Side-chain changes in a minibinder against a Lentisphaerota nucleotidyltransferase family protein

The starting design was an 87-residue minibinder modelled with two helices against a nucleotidyltransferase family protein from Lentisphaerota, possibly a single domain of it. All structures and binding outcomes described here were computed, and none was measured.

Target sequence: MMENGIKPAIFKHLEVYGVPFVVIGGHAVNYYGFVRATEDVDIVFLRTPASEKKLFQALQEIHASWISNEVDPDTGYEKEIPVSMGFLESNHLMMLNTDLGYLDIFDFIPGFPEISTEELFDTAENYRGTKIVSLEWLKKIKSASGRSKDLEDLKNLP

Starting binder sequence: QRPPRSKRAYRKIIAIIENTLERALENGSDIDPTVIRIIRAMLDDIEFPNNSAVREKIETLKDSLDTATVEEILSRLDDLEKILDSS

Binder helix 1 ran across the target's strands, where its R5, R8 and K12 formed salt bridges with an acidic patch made of target D40, D42 and D104. Farther along, binder I16 lay against target F106 and F108, and binder R23 reached the target loop from G111 to E114. From helix 2, binder V35 and I38 rested on target P113, and binder M42 on target F108. Each variant was compared with its parent, the best design up to that point. Mutations always refer to the binder.

Variant 1 combined K12Y, E18D and R23F in helix 1. K12 had paired with target D42 and D104, R23 had paired with target E114, and E18 had no stable contact. The variant was predicted to bind far more weakly, and no reliable pose emerged. Losing positive charge opposite two acidic sites was a plausible cause, although the mutations were not separated.

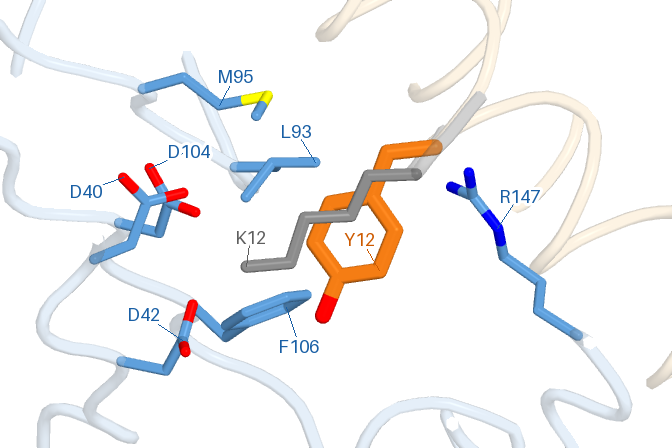
K12Y near target D40, D42, M95, D104 and F106, with the old side chain in gray, the new one in orange and target residues in blue. Throughout, dashed lines are the polar contacts of just the one model drawn; some don't hold up in repeat predictions, and the text doesn't count them.

Variant 2 carried R23E alone. Besides its salt bridge, the arginine had hydrogen-bonded to the backbone of target G111 and packed on target F112. The mutation was expected to reduce affinity and left the binder's placement uncertain. Glutamate probably could not replace that hydrogen bond, and would face a like charge in target E114.

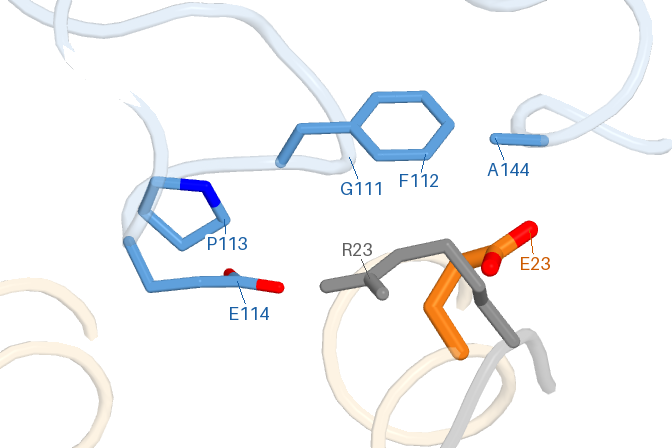
R23E beside target G111, F112, P113 and E114.

In variant 3, M42A shortened the helix 2 residue that lay on target F108. This design underperformed by a wide margin in silico, with no dependable pose. Alanine was presumably too small to cover the aromatic ring, suggesting that this hydrophobic contact helped anchor the binder.

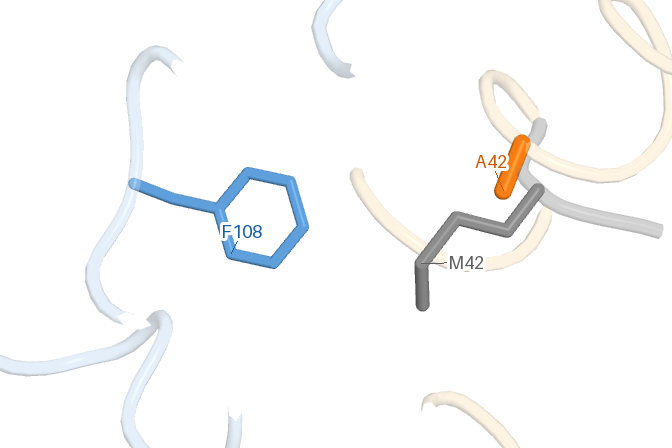
M42A opposite target F108.

Variant 4 introduced I13W, N19F and R23W into helix 1. I13 had grazed target L93, N19 had packed on target A144 and S145 and hydrogen-bonded to the latter's backbone, and R23 had held the target loop. Predicted binding was much weaker, and the complex could not be modelled with confidence. The large rings may have crowded the interface while displacing polar contacts.

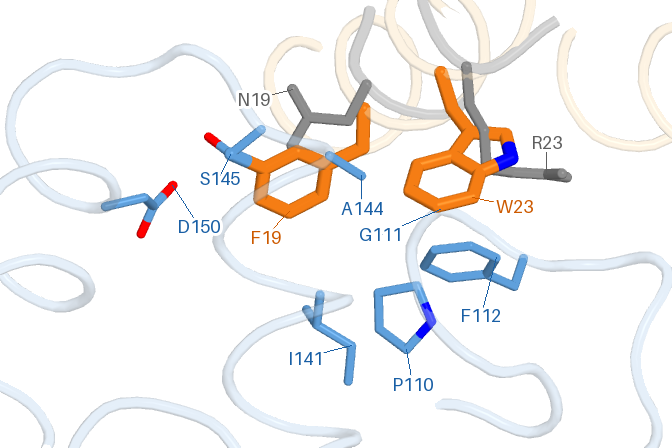
N19F and R23W near target G111, F112, A144 and S145.

Variant 5 made the change A41V in helix 2, where alanine only brushed target H92. It underperformed in silico and gave no trustworthy pose. The contacts did not explain this, though a β-branched side chain suits a helix less well than alanine.

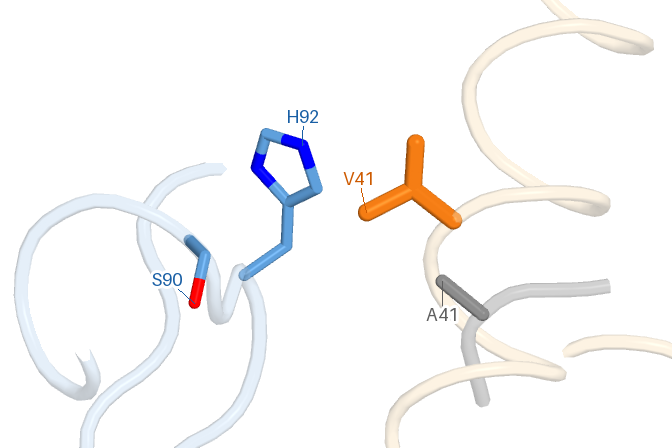
A41V near target S90 and H92.

Variant 6 placed R23Y where arginine had engaged target G111, F112 and E114. It was predicted to bind more weakly. Tyrosine kept the packing on target F112 but neither the hydrogen bond nor the salt bridge, and binder R5 lost its backbone hydrogen bond to target L96. As with R23E, the result suggested that position 23 needed a positively charged hydrogen-bond donor.

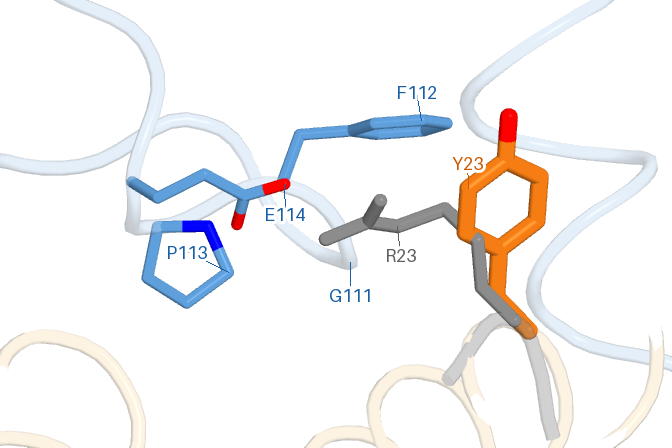
R23Y beside target G111, F112, P113 and E114.

Variant 7 paired K12H, at the lysine bridging target D42 and D104, with E22R, at a helix 1 position without a lasting contact. Together they were expected to reduce affinity, and the pose was unresolved. Histidine, shorter and mostly neutral, would probably serve the aspartates poorly, but E22R may also have contributed.

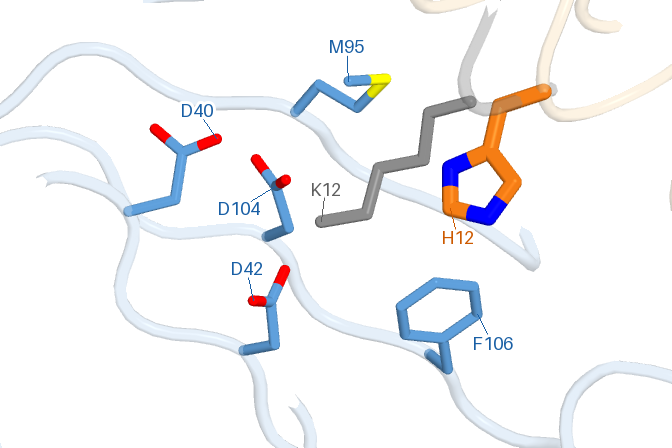
K12H facing target D40, D42, M95, D104 and F106.

Variant 8 brought P3S into the N-terminal loop and A15D into helix 1, at positions that had made no consistent contact. It outperformed the starting design in silico and became the parent. S3 packed on target Y77 and hydrogen-bonded to target E78 through both side chain and backbone, which proline could not do as a donor. D15 formed a salt bridge with target R147. Either addition could have produced the gain.

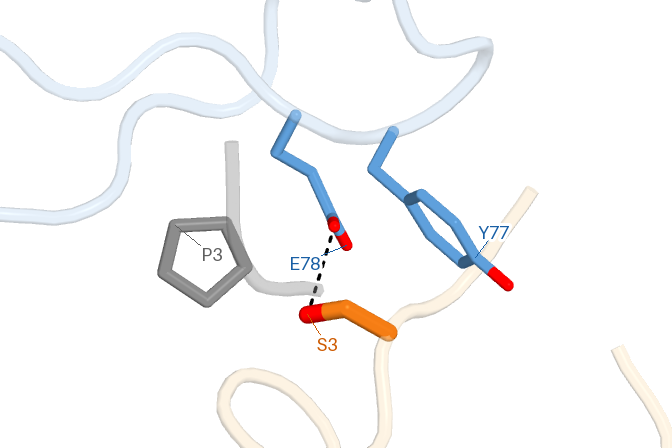
P3S near target Y77 and E78, with the old binder superposed on the new pose.

Variant 9 comprised R8S, R23K and E47Q. R8 had paired with target D40, R23 with target E114, and E47, in the loop after helix 2, had made a backbone hydrogen bond to target N69. Weaker binding was predicted. K23 preserved the arginine's contacts, whereas S8 merely skimmed target M95 and Q47 packed on target W66. Loss of the bridge to target D40 was a reasonable but unproven explanation.

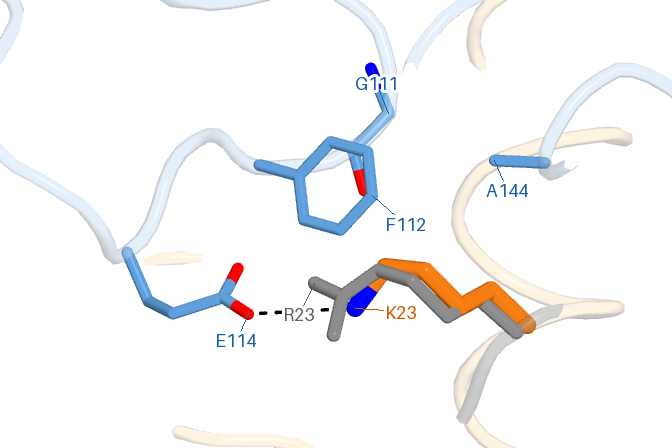
R23K beside target G111, F112 and E114.

In variant 10, D45Q lengthened a helix 2 residue that had scarcely reached target N91 and L93. The mutation was expected to enhance affinity and was carried forward. Glutamine packed on and hydrogen-bonded to target N91, and also bonded to the backbone of target H92 and L93. Its extra reach and its amide, which both donates and accepts hydrogen bonds, probably suited this exposed backbone.

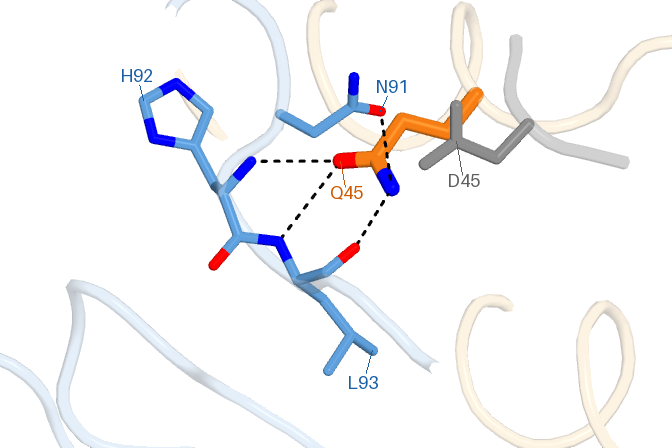
D45Q next to target N91, H92 and L93.

Variant 11 joined N19D with A24F in helix 1. N19 had lain on target A144 and S145, with a hydrogen bond to the S145 backbone, while A24 had no regular partner. This design was predicted to bind more tightly and became the parent. D19 kept the packing and exchanged the hydrogen bond for a salt bridge with target R147, while F24 only grazed target E114. The charge pair seemed the likelier contributor, though it was not tested alone.

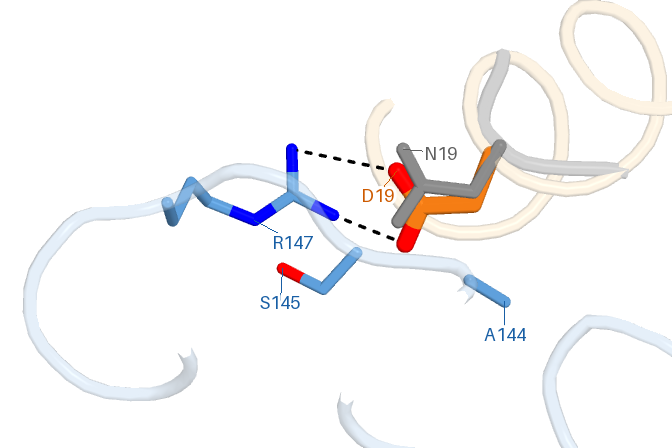
N19D near target A144, S145 and R147.

Variant 12 carried Q1G, removing a terminal side chain that had lightly touched target E78. Predicted affinity was essentially unchanged, so the parent was kept. Glycine made no stable contact, consistent with a terminus that contributed little.

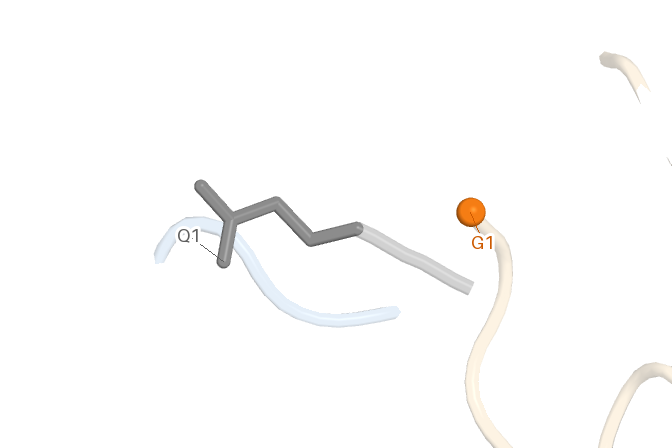
Q1G, with the old binder superposed on the new pose and no target residue near enough to draw.

Variant 13 combined S6A and T20R in helix 1. S6 had hydrogen-bonded to target N69 and E78, and T20 had packed on target G111 and P113. The pair underperformed in silico. A6 retained only packing on target E78. R20 formed a salt bridge with target E114, but binder R23 lost its own, so the new arginine may simply have competed for an occupied partner.

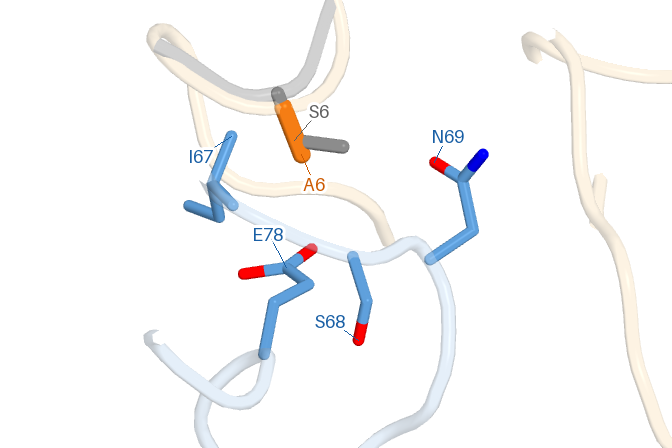
S6A near target I67, S68, N69 and E78.

Variant 14 made the substitution Q1E at the glutamine that skirted target E78. It performed about as well as the parent in silico and was not retained. The glutamate was equally peripheral, again suggesting a tolerant position.

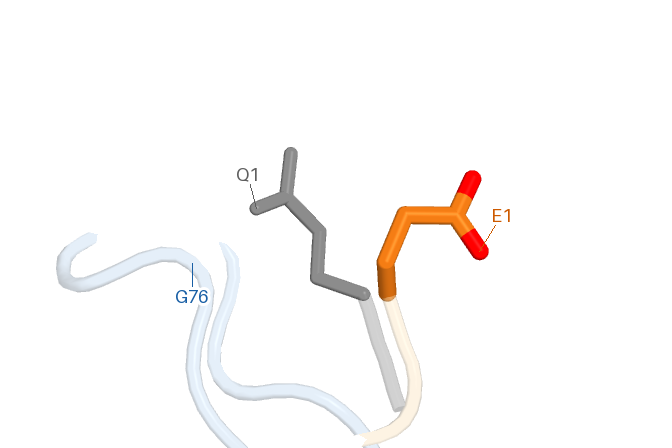
Q1E near target G76.

In variant 15, Q45K replaced the glutamine hydrogen-bonded to target N91, H92 and L93. The change was expected to reduce affinity. Lysine still packed on target N91 but made none of those bonds. Since both aspartate and lysine fared worse than glutamine, the neutral amide appeared to matter more than length alone.

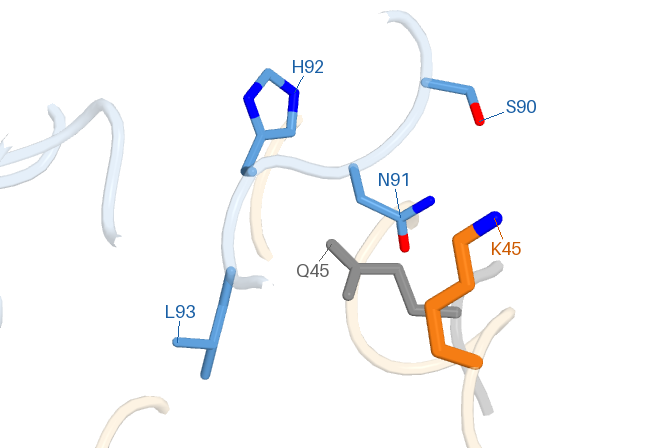
Q45K next to target S90, N91, H92 and L93.

Variant 16 introduced D15N, I16A and F48V. D15 had paired with target R147, I16 had packed on target F106 and F108, and F48, in a loop, had rested on target N69. The variant outperformed its parent in silico and was adopted. N15 packed on target R147 without a salt bridge, and A16 and V48 barely reached target F108 and N69, respectively. Elsewhere, binder R5 traded target D40 for E80, binder K12 gained packing on target D104, and binder E47 on target W66. The smaller side chains may have let the binder settle differently, but the contacts gave no clear explanation.

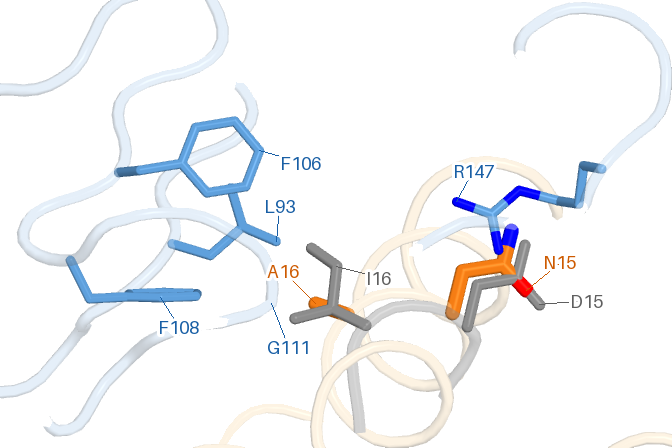
I16A and D15N near target L93, F106, F108 and R147.

Variant 16 was the best design overall, carrying P3S, A15N, I16A, N19D, A24F, D45Q and F48V relative to the start. It had a confidently modelled interface and was predicted to bind far more tightly than the starting design.

Final binder sequence: QRSPRSKRAYRKIINAIEDTLERFLENGSDIDPTVIRIIRAMLDQIEVPNNSAVREKIETLKDSLDTATVEEILSRLDDLEKILDSS

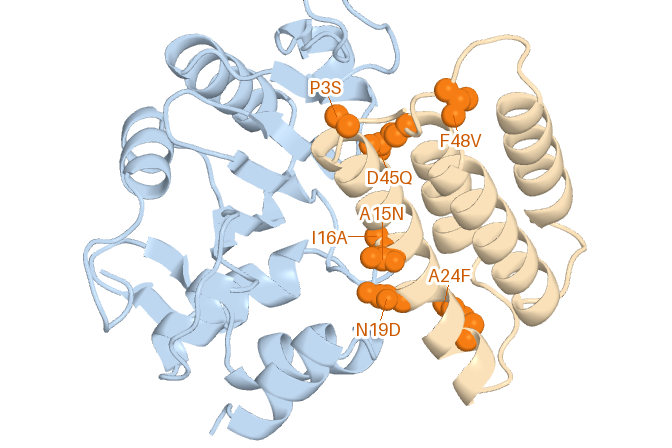
The final complex, with the target in pale blue, the binder in pale orange and side chains that differ from the start as orange spheres.

Overall, the predictions favored basic residues at binder positions 5, 8 and 12, facing the target's acidic surface, and arginine at 23 for target G111 and E114. They favored a long hydrophobic side chain at binder 42 against target F108 and glutamine at binder 45 for the target segment N91 to L93. With support only from combined mutations, they also favored serines at binder 3 and 6 for target E78 and aspartate at binder 19 for target R147. Binder position 1 was tolerant, and position 16 did not require bulk in the final context. The changes to avoid were removing the positive charge at binder 23, truncating 42, placing a charge at 45 or valine at 41, and, less certainly, putting rings at 12 or crowding helix 1 with aromatics.